# Side-chain choices for a minibinder against Vespa F-box/LRR-repeat protein 2-like

The target is F-box/LRR-repeat protein 2-like from Vespa: MRCDFIEITKCRNLTSVRLRGCDWVTTDFLLSLVRYNRNLRRLVLADCYQISDEAVESMFEFLTTLTDLSLEKTAITDKSLLAMVEHGVTAIEYLDLRYCHGITDYGLMLLRPLRSMKRLWILGCRSITERGLASFRERMEIDLSPRPICAIRPPSLQV

The starting minibinder is: GPEEELEELGESFISEVEKAKSVDEAFDAFDKFLKKLRKFMAMINGEEGEEEEEGSFSKFDFEENLHPFFDQFIEYLNALEEKEEQ

All structures and outcomes here are computed predictions, and none has been checked by experiment.

## The surface around target Y106, M109 and R112

Step 1 makes F30→W + L34→Y in the starting design, our template until something outperforms it. Both sit on binder helix 2, where F30 rests against target M109 and R112, and L34 against target L110 and P113. The pair is predicted to be harmful. The variant cannot be placed reliably, so its contacts are unknown. The larger rings may crowd the interface, but neither can be blamed individually.

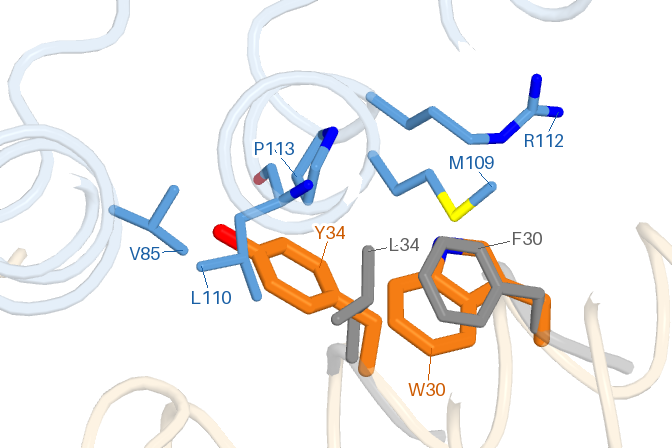
F30→W + L34→Y is overlaid on the template's pose, with old side chains in gray, new ones in orange and target V85, M109, L110, R112 and P113 in blue. Only one of the repeated predictions is pictured each time, with dashes for its possible hydrogen bonds; the text goes by what most predictions agree on, which may be fewer bonds.

Step 2 tries M41→R + D71→T. M41 on helix 2 touches target L82 and E86, while D71 on helix 3 hydrogen-bonds to target Y106. The modelled interface deteriorates, and no dependable binding mode emerges. Losing either the methionine's nonpolar contact or the aspartate's hydrogen bond could be responsible.

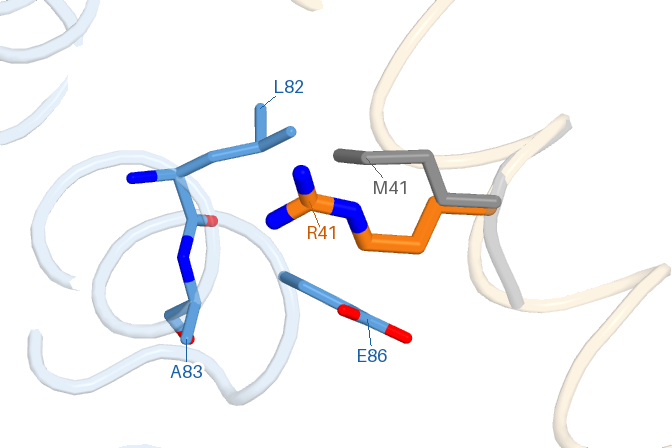
M41→R is overlaid on the template's pose beside target L82, A83 and E86.

Step 3 is F30→R alone, replacing the ring that lies against target M109 and R112. This is expected to reduce affinity. The variant's placement is uncertain, but a plausible reason is that arginine gives up aromatic packing and brings a positive charge toward target R112.

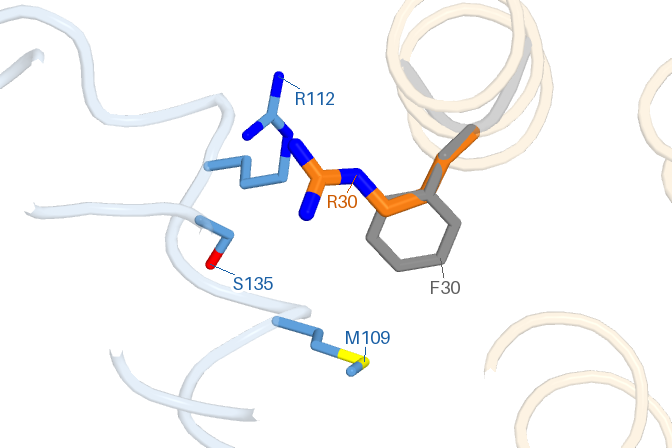
F30→R is overlaid on the template's pose near target M109, R112 and S135.

Step 4 makes H67→L on helix 3, where the histidine leans on target Y106. The variant is inferior by the score and has no trustworthy pose. The site may prefer a flat ring or a polar group, and leucine offers neither.

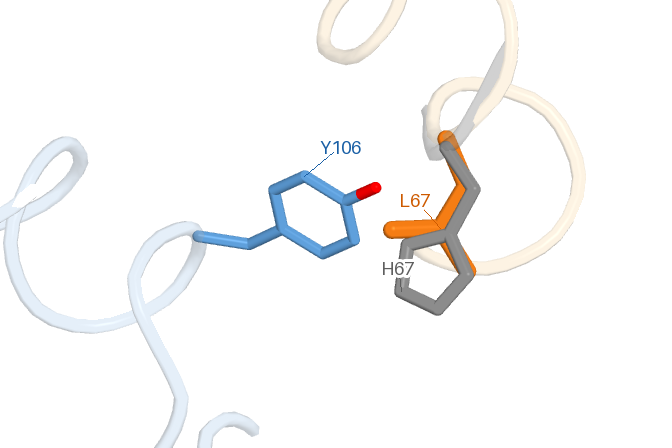
H67→L is overlaid on the template's pose next to target Y106.

Step 5 combines F30→N + F70→L. F30 contacts target M109 and R112, and F70 on helix 3 contacts target Y106 and L110. The prediction is that these replacements are harmful. No new contacts can be assigned with confidence, though removing both rings probably leaves this largely nonpolar patch poorly covered.

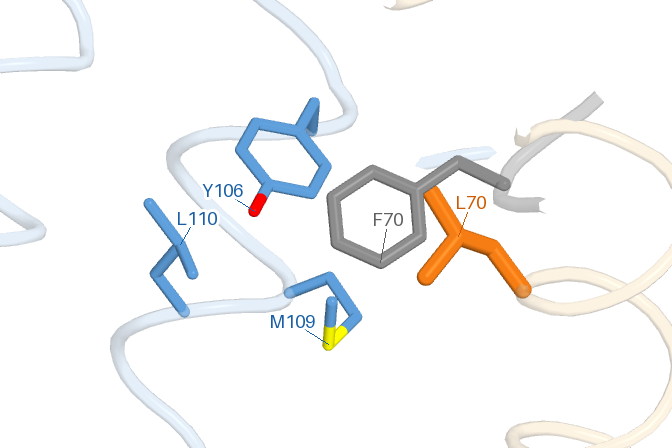
F70→L is shown with target Y106, M109 and L110.

## Polar contacts along helices 2 and 3

Step 6, still on the starting design, is D31→S + R38→D in helix 2. D31 forms salt bridges with target R112 and R139, while R38 lies against target V85 and hydrogen-bonds to its backbone. The pair is predicted to be harmless but brings no gain, so the template stays. The binder adopts a different pose, with S31 grazing target L82 and L110 and D38 forming a salt bridge with target K79. Because the binder has moved, the tie does not show that the old contacts are dispensable in the original pose.

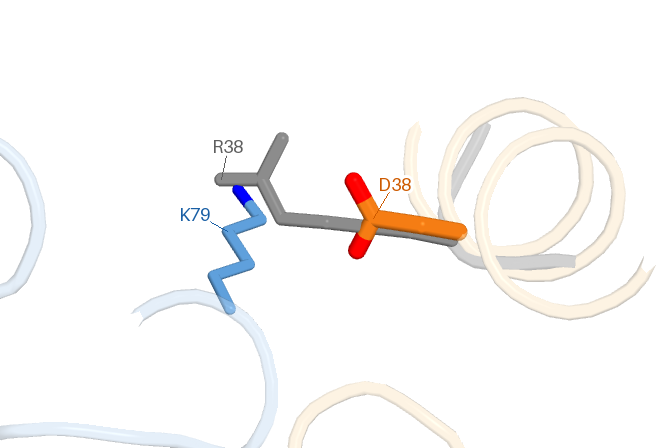
R38→D is shown beside target K79, with the old binder overlaid on the new pose.

Step 7 makes H67→Y + N78→E in helix 3. H67 touches target Y106, and binder N78 hydrogen-bonds to target R131. The modelled interface improves, and both replacements enter the template. Y67 keeps the Y106 contact and adds a hydrogen bond to target D78, while binder E78 forms a salt bridge with target R131. The pose shifts, and binder F27 exchanges target S135 for R137. A ring with a polar tip seems to suit position 67, consistent with the leucine result, although the credit cannot be divided between these replacements.

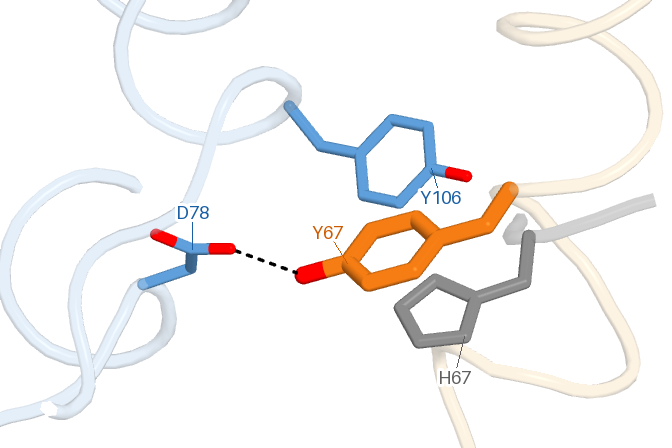
H67→Y is shown with target D78 and Y106.

Step 8 tries R38→E + E75→N. R38 donates a hydrogen bond to the backbone of target V85, and E75 on helix 3 only brushes target R131. The combination is expected to reduce affinity and is dropped. E38 hardly reaches V85, and binder F73 loses target M109. There are gains too: binder N75 hydrogen-bonds to target R131, binder D71 forms a salt bridge with it, and binder F27 and M41 pick up target S135 and V85, respectively. The lost backbone bond, which a carboxylate cannot donate, may outweigh them all.

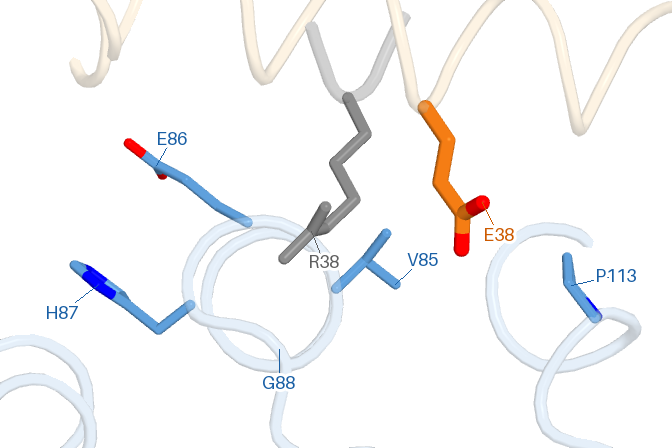
R38→E is shown among target V85, E86, H87, G88 and P113.

## Packing near target R112 and L82

Step 9 is F27→L + E78→D. F27 on helix 2 lies against target R112 and R137, and binder E78 pairs with target R131. By the score, the variant is far inferior to the template. The pose shifts, and L27 keeps R112 but loses R137, while the binder's new D78 retains the salt bridge. That points toward the missing ring, though the shorter acid could also pull the binder out of position.

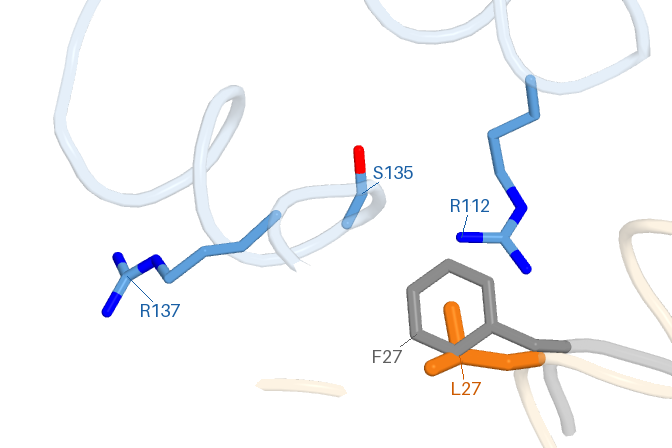
F27→L is shown with target R112, S135 and R137.

Step 10 makes L34→F + F57→Y. In this template L34 touches target R112 and P113, and F57, in a binder loop, touches target L82. The pair is predicted to be very harmful, leaving no reliable pose to inspect. Both variants with an aromatic residue at position 34 fare worse, which suggests limited room, but each carries another replacement. Here the added hydroxyl at position 57 could also be at fault.

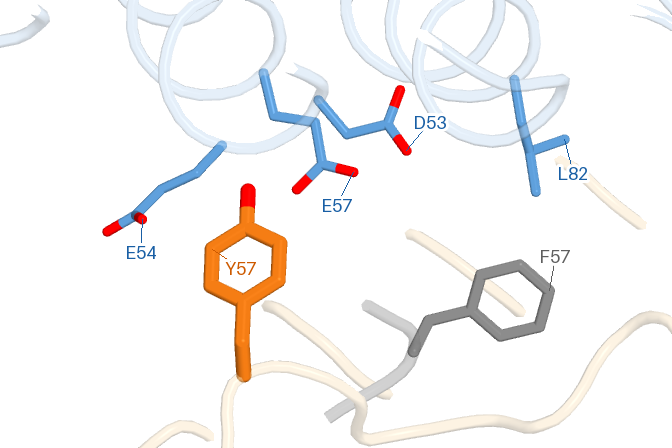
F57→Y is overlaid on the template's pose near target D53, E54, E57 and L82.

## Around target R131, M109 and E86

Step 11 is D71→E alone. The aspartate both touches and hydrogen-bonds to target Y106. Lengthening it is expected to enhance affinity, and E71 joins the template. It keeps both interactions and adds a salt bridge with target R131, while binder F27 gains target S135 and binder M41 gains target V85. The extra methylene probably lets one carboxylate serve Y106 and R131 together.

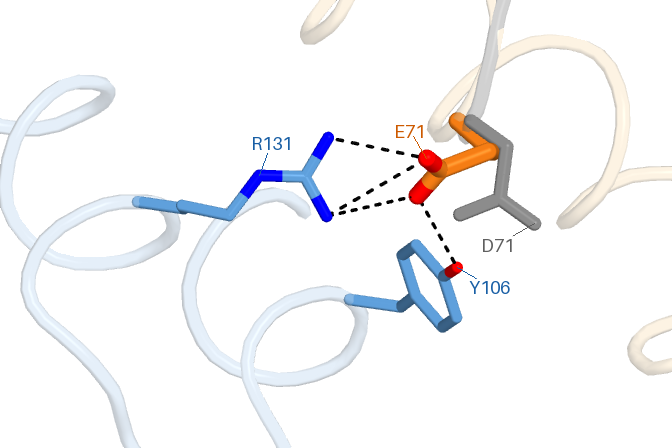
D71→E is shown with target Y106 and R131.

Step 12 combines N45→R + I74→L. N45 on helix 2 touches and hydrogen-bonds to target E86, and I74 on helix 3 contacts target Y106, M109 and R131. The pair is predicted to be helpful and is carried forward. R45 lies along target E86 and H87, forming a salt bridge with the first and a hydrogen bond with the second. L74 keeps M109 and R131 but leaves Y106. The new charge pair is a tempting explanation, yet leucine's shape or greater helix propensity could matter as much.

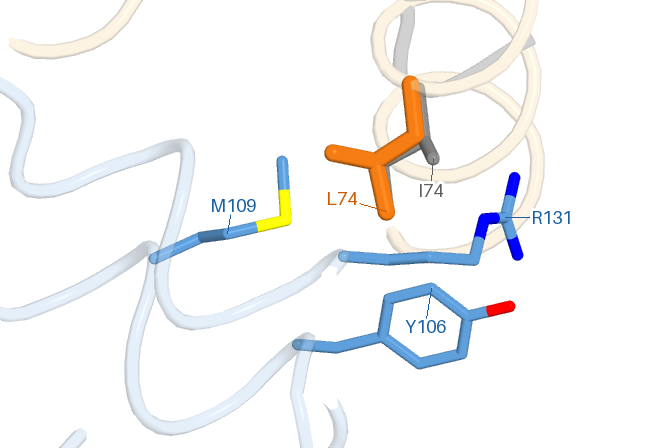
I74→L is shown with target Y106, M109 and R131.

Step 13 applies F30→R to the updated template, where the ring still meets target M109 and R112. The modelled interface deteriorates sharply. R30 loses M109 and sits against the like-charged R112. Elsewhere, binder L34 loses target R112, R45 its hydrogen bond to target H87, and Y67 its packing against target D78, although binder R38 and F73 gain target E86 and M109, respectively. Charge repulsion and lost nonpolar contact are the likely causes, as suspected in step 3.

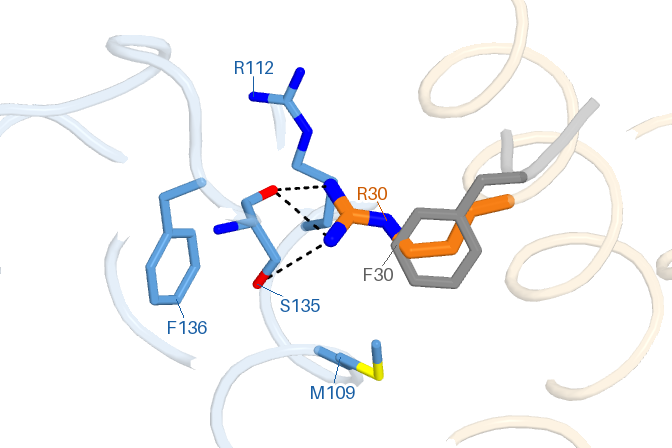
F30→R is shown with target M109, R112, S135 and F136.

## The target helix from D78 to H87

Step 14 makes K35→A + E63→L, on helices 2 and 3 respectively. Neither old residue has a consistent target contact in this template. The score is essentially unchanged, and the pair is not kept. A35 remains out of contact, while L63 settles against target D78, K79 and L82. The contacts do not explain why this extra packing brings no gain.

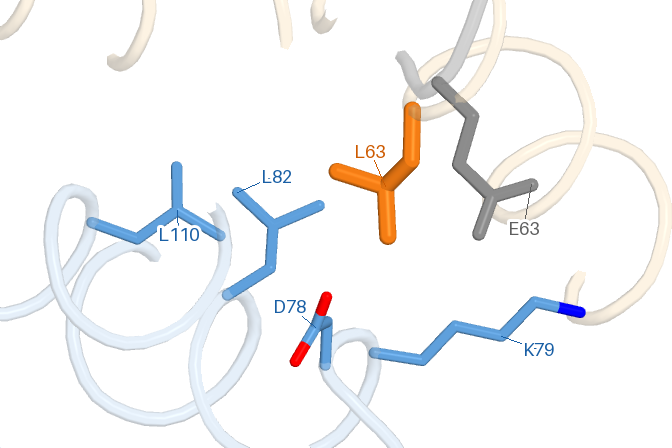
E63→L is shown with target D78, K79, L82 and L110.

Step 15 tries R45→M, replacing the arginine that pairs with target E86 and hydrogen-bonds to target H87. The replacement is predicted to be harmless, with no advantage, so R45 stays. M45 touches both target residues without either polar bond. A long side chain may therefore be enough here, which cautions against crediting step 12 to the salt bridge.

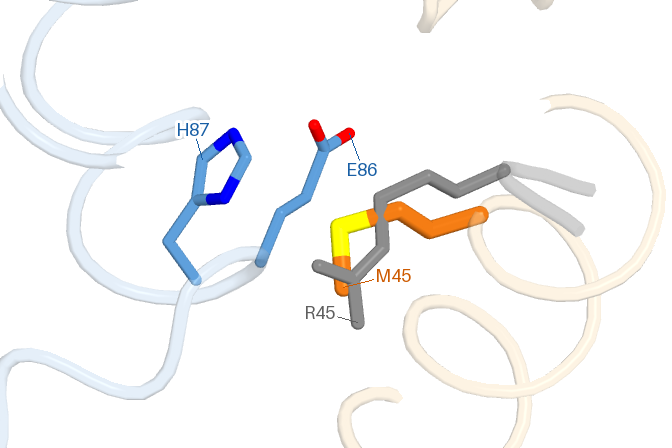
R45→M is shown with target E86 and H87.

## The whole interface

The best design is the template from step 12, carrying N45→R + H67→Y + D71→E + I74→L + N78→E. It is far superior to the start by the score, and its interface is predicted with confidence.

Its sequence is: GPEEELEELGESFISEVEKAKSVDEAFDAFDKFLKKLRKFMAMIRGEEGEEEEEGSFSKFDFEENLYPFFEQFLEYLEALEEKEEQ

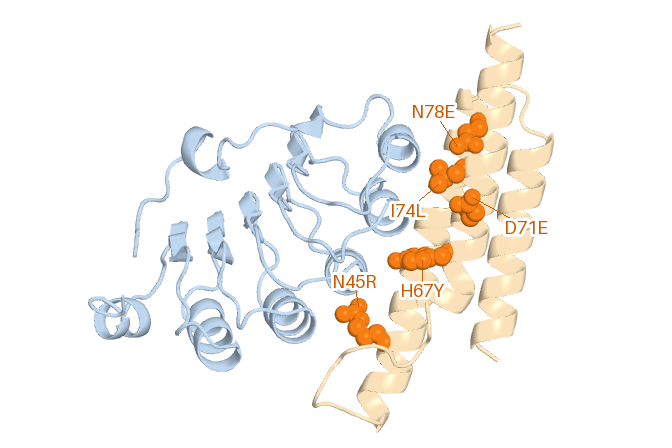
The final complex shows the target in pale blue and the binder in pale orange, with side chains that differ from the start as orange spheres.

The predictions favor a nonpolar binder face, with phenylalanines at 27, 30 and 70 and leucines at 34 and 74, covering target Y106, M109, L110, R112, P113 and R137. Binder M41 and F62 cover target L82. Around this face they favor glutamates at 71 and 78 for target R131, and a polar ring at 67 for target D78 and Y106. Binder D31 pairs with target R112 and R139, R38 donates to the backbone of target V85, and position 45 accepts a long side chain, either arginine or methionine.

Single replacements give the clearest predicted advice: choose glutamate over aspartate at 71, and avoid arginine at 30 and leucine at 67. Paired replacements argue more tentatively against aromatic residues at 34, smaller side chains at 27 or 70, and an acid at 38 if this pose is to be kept.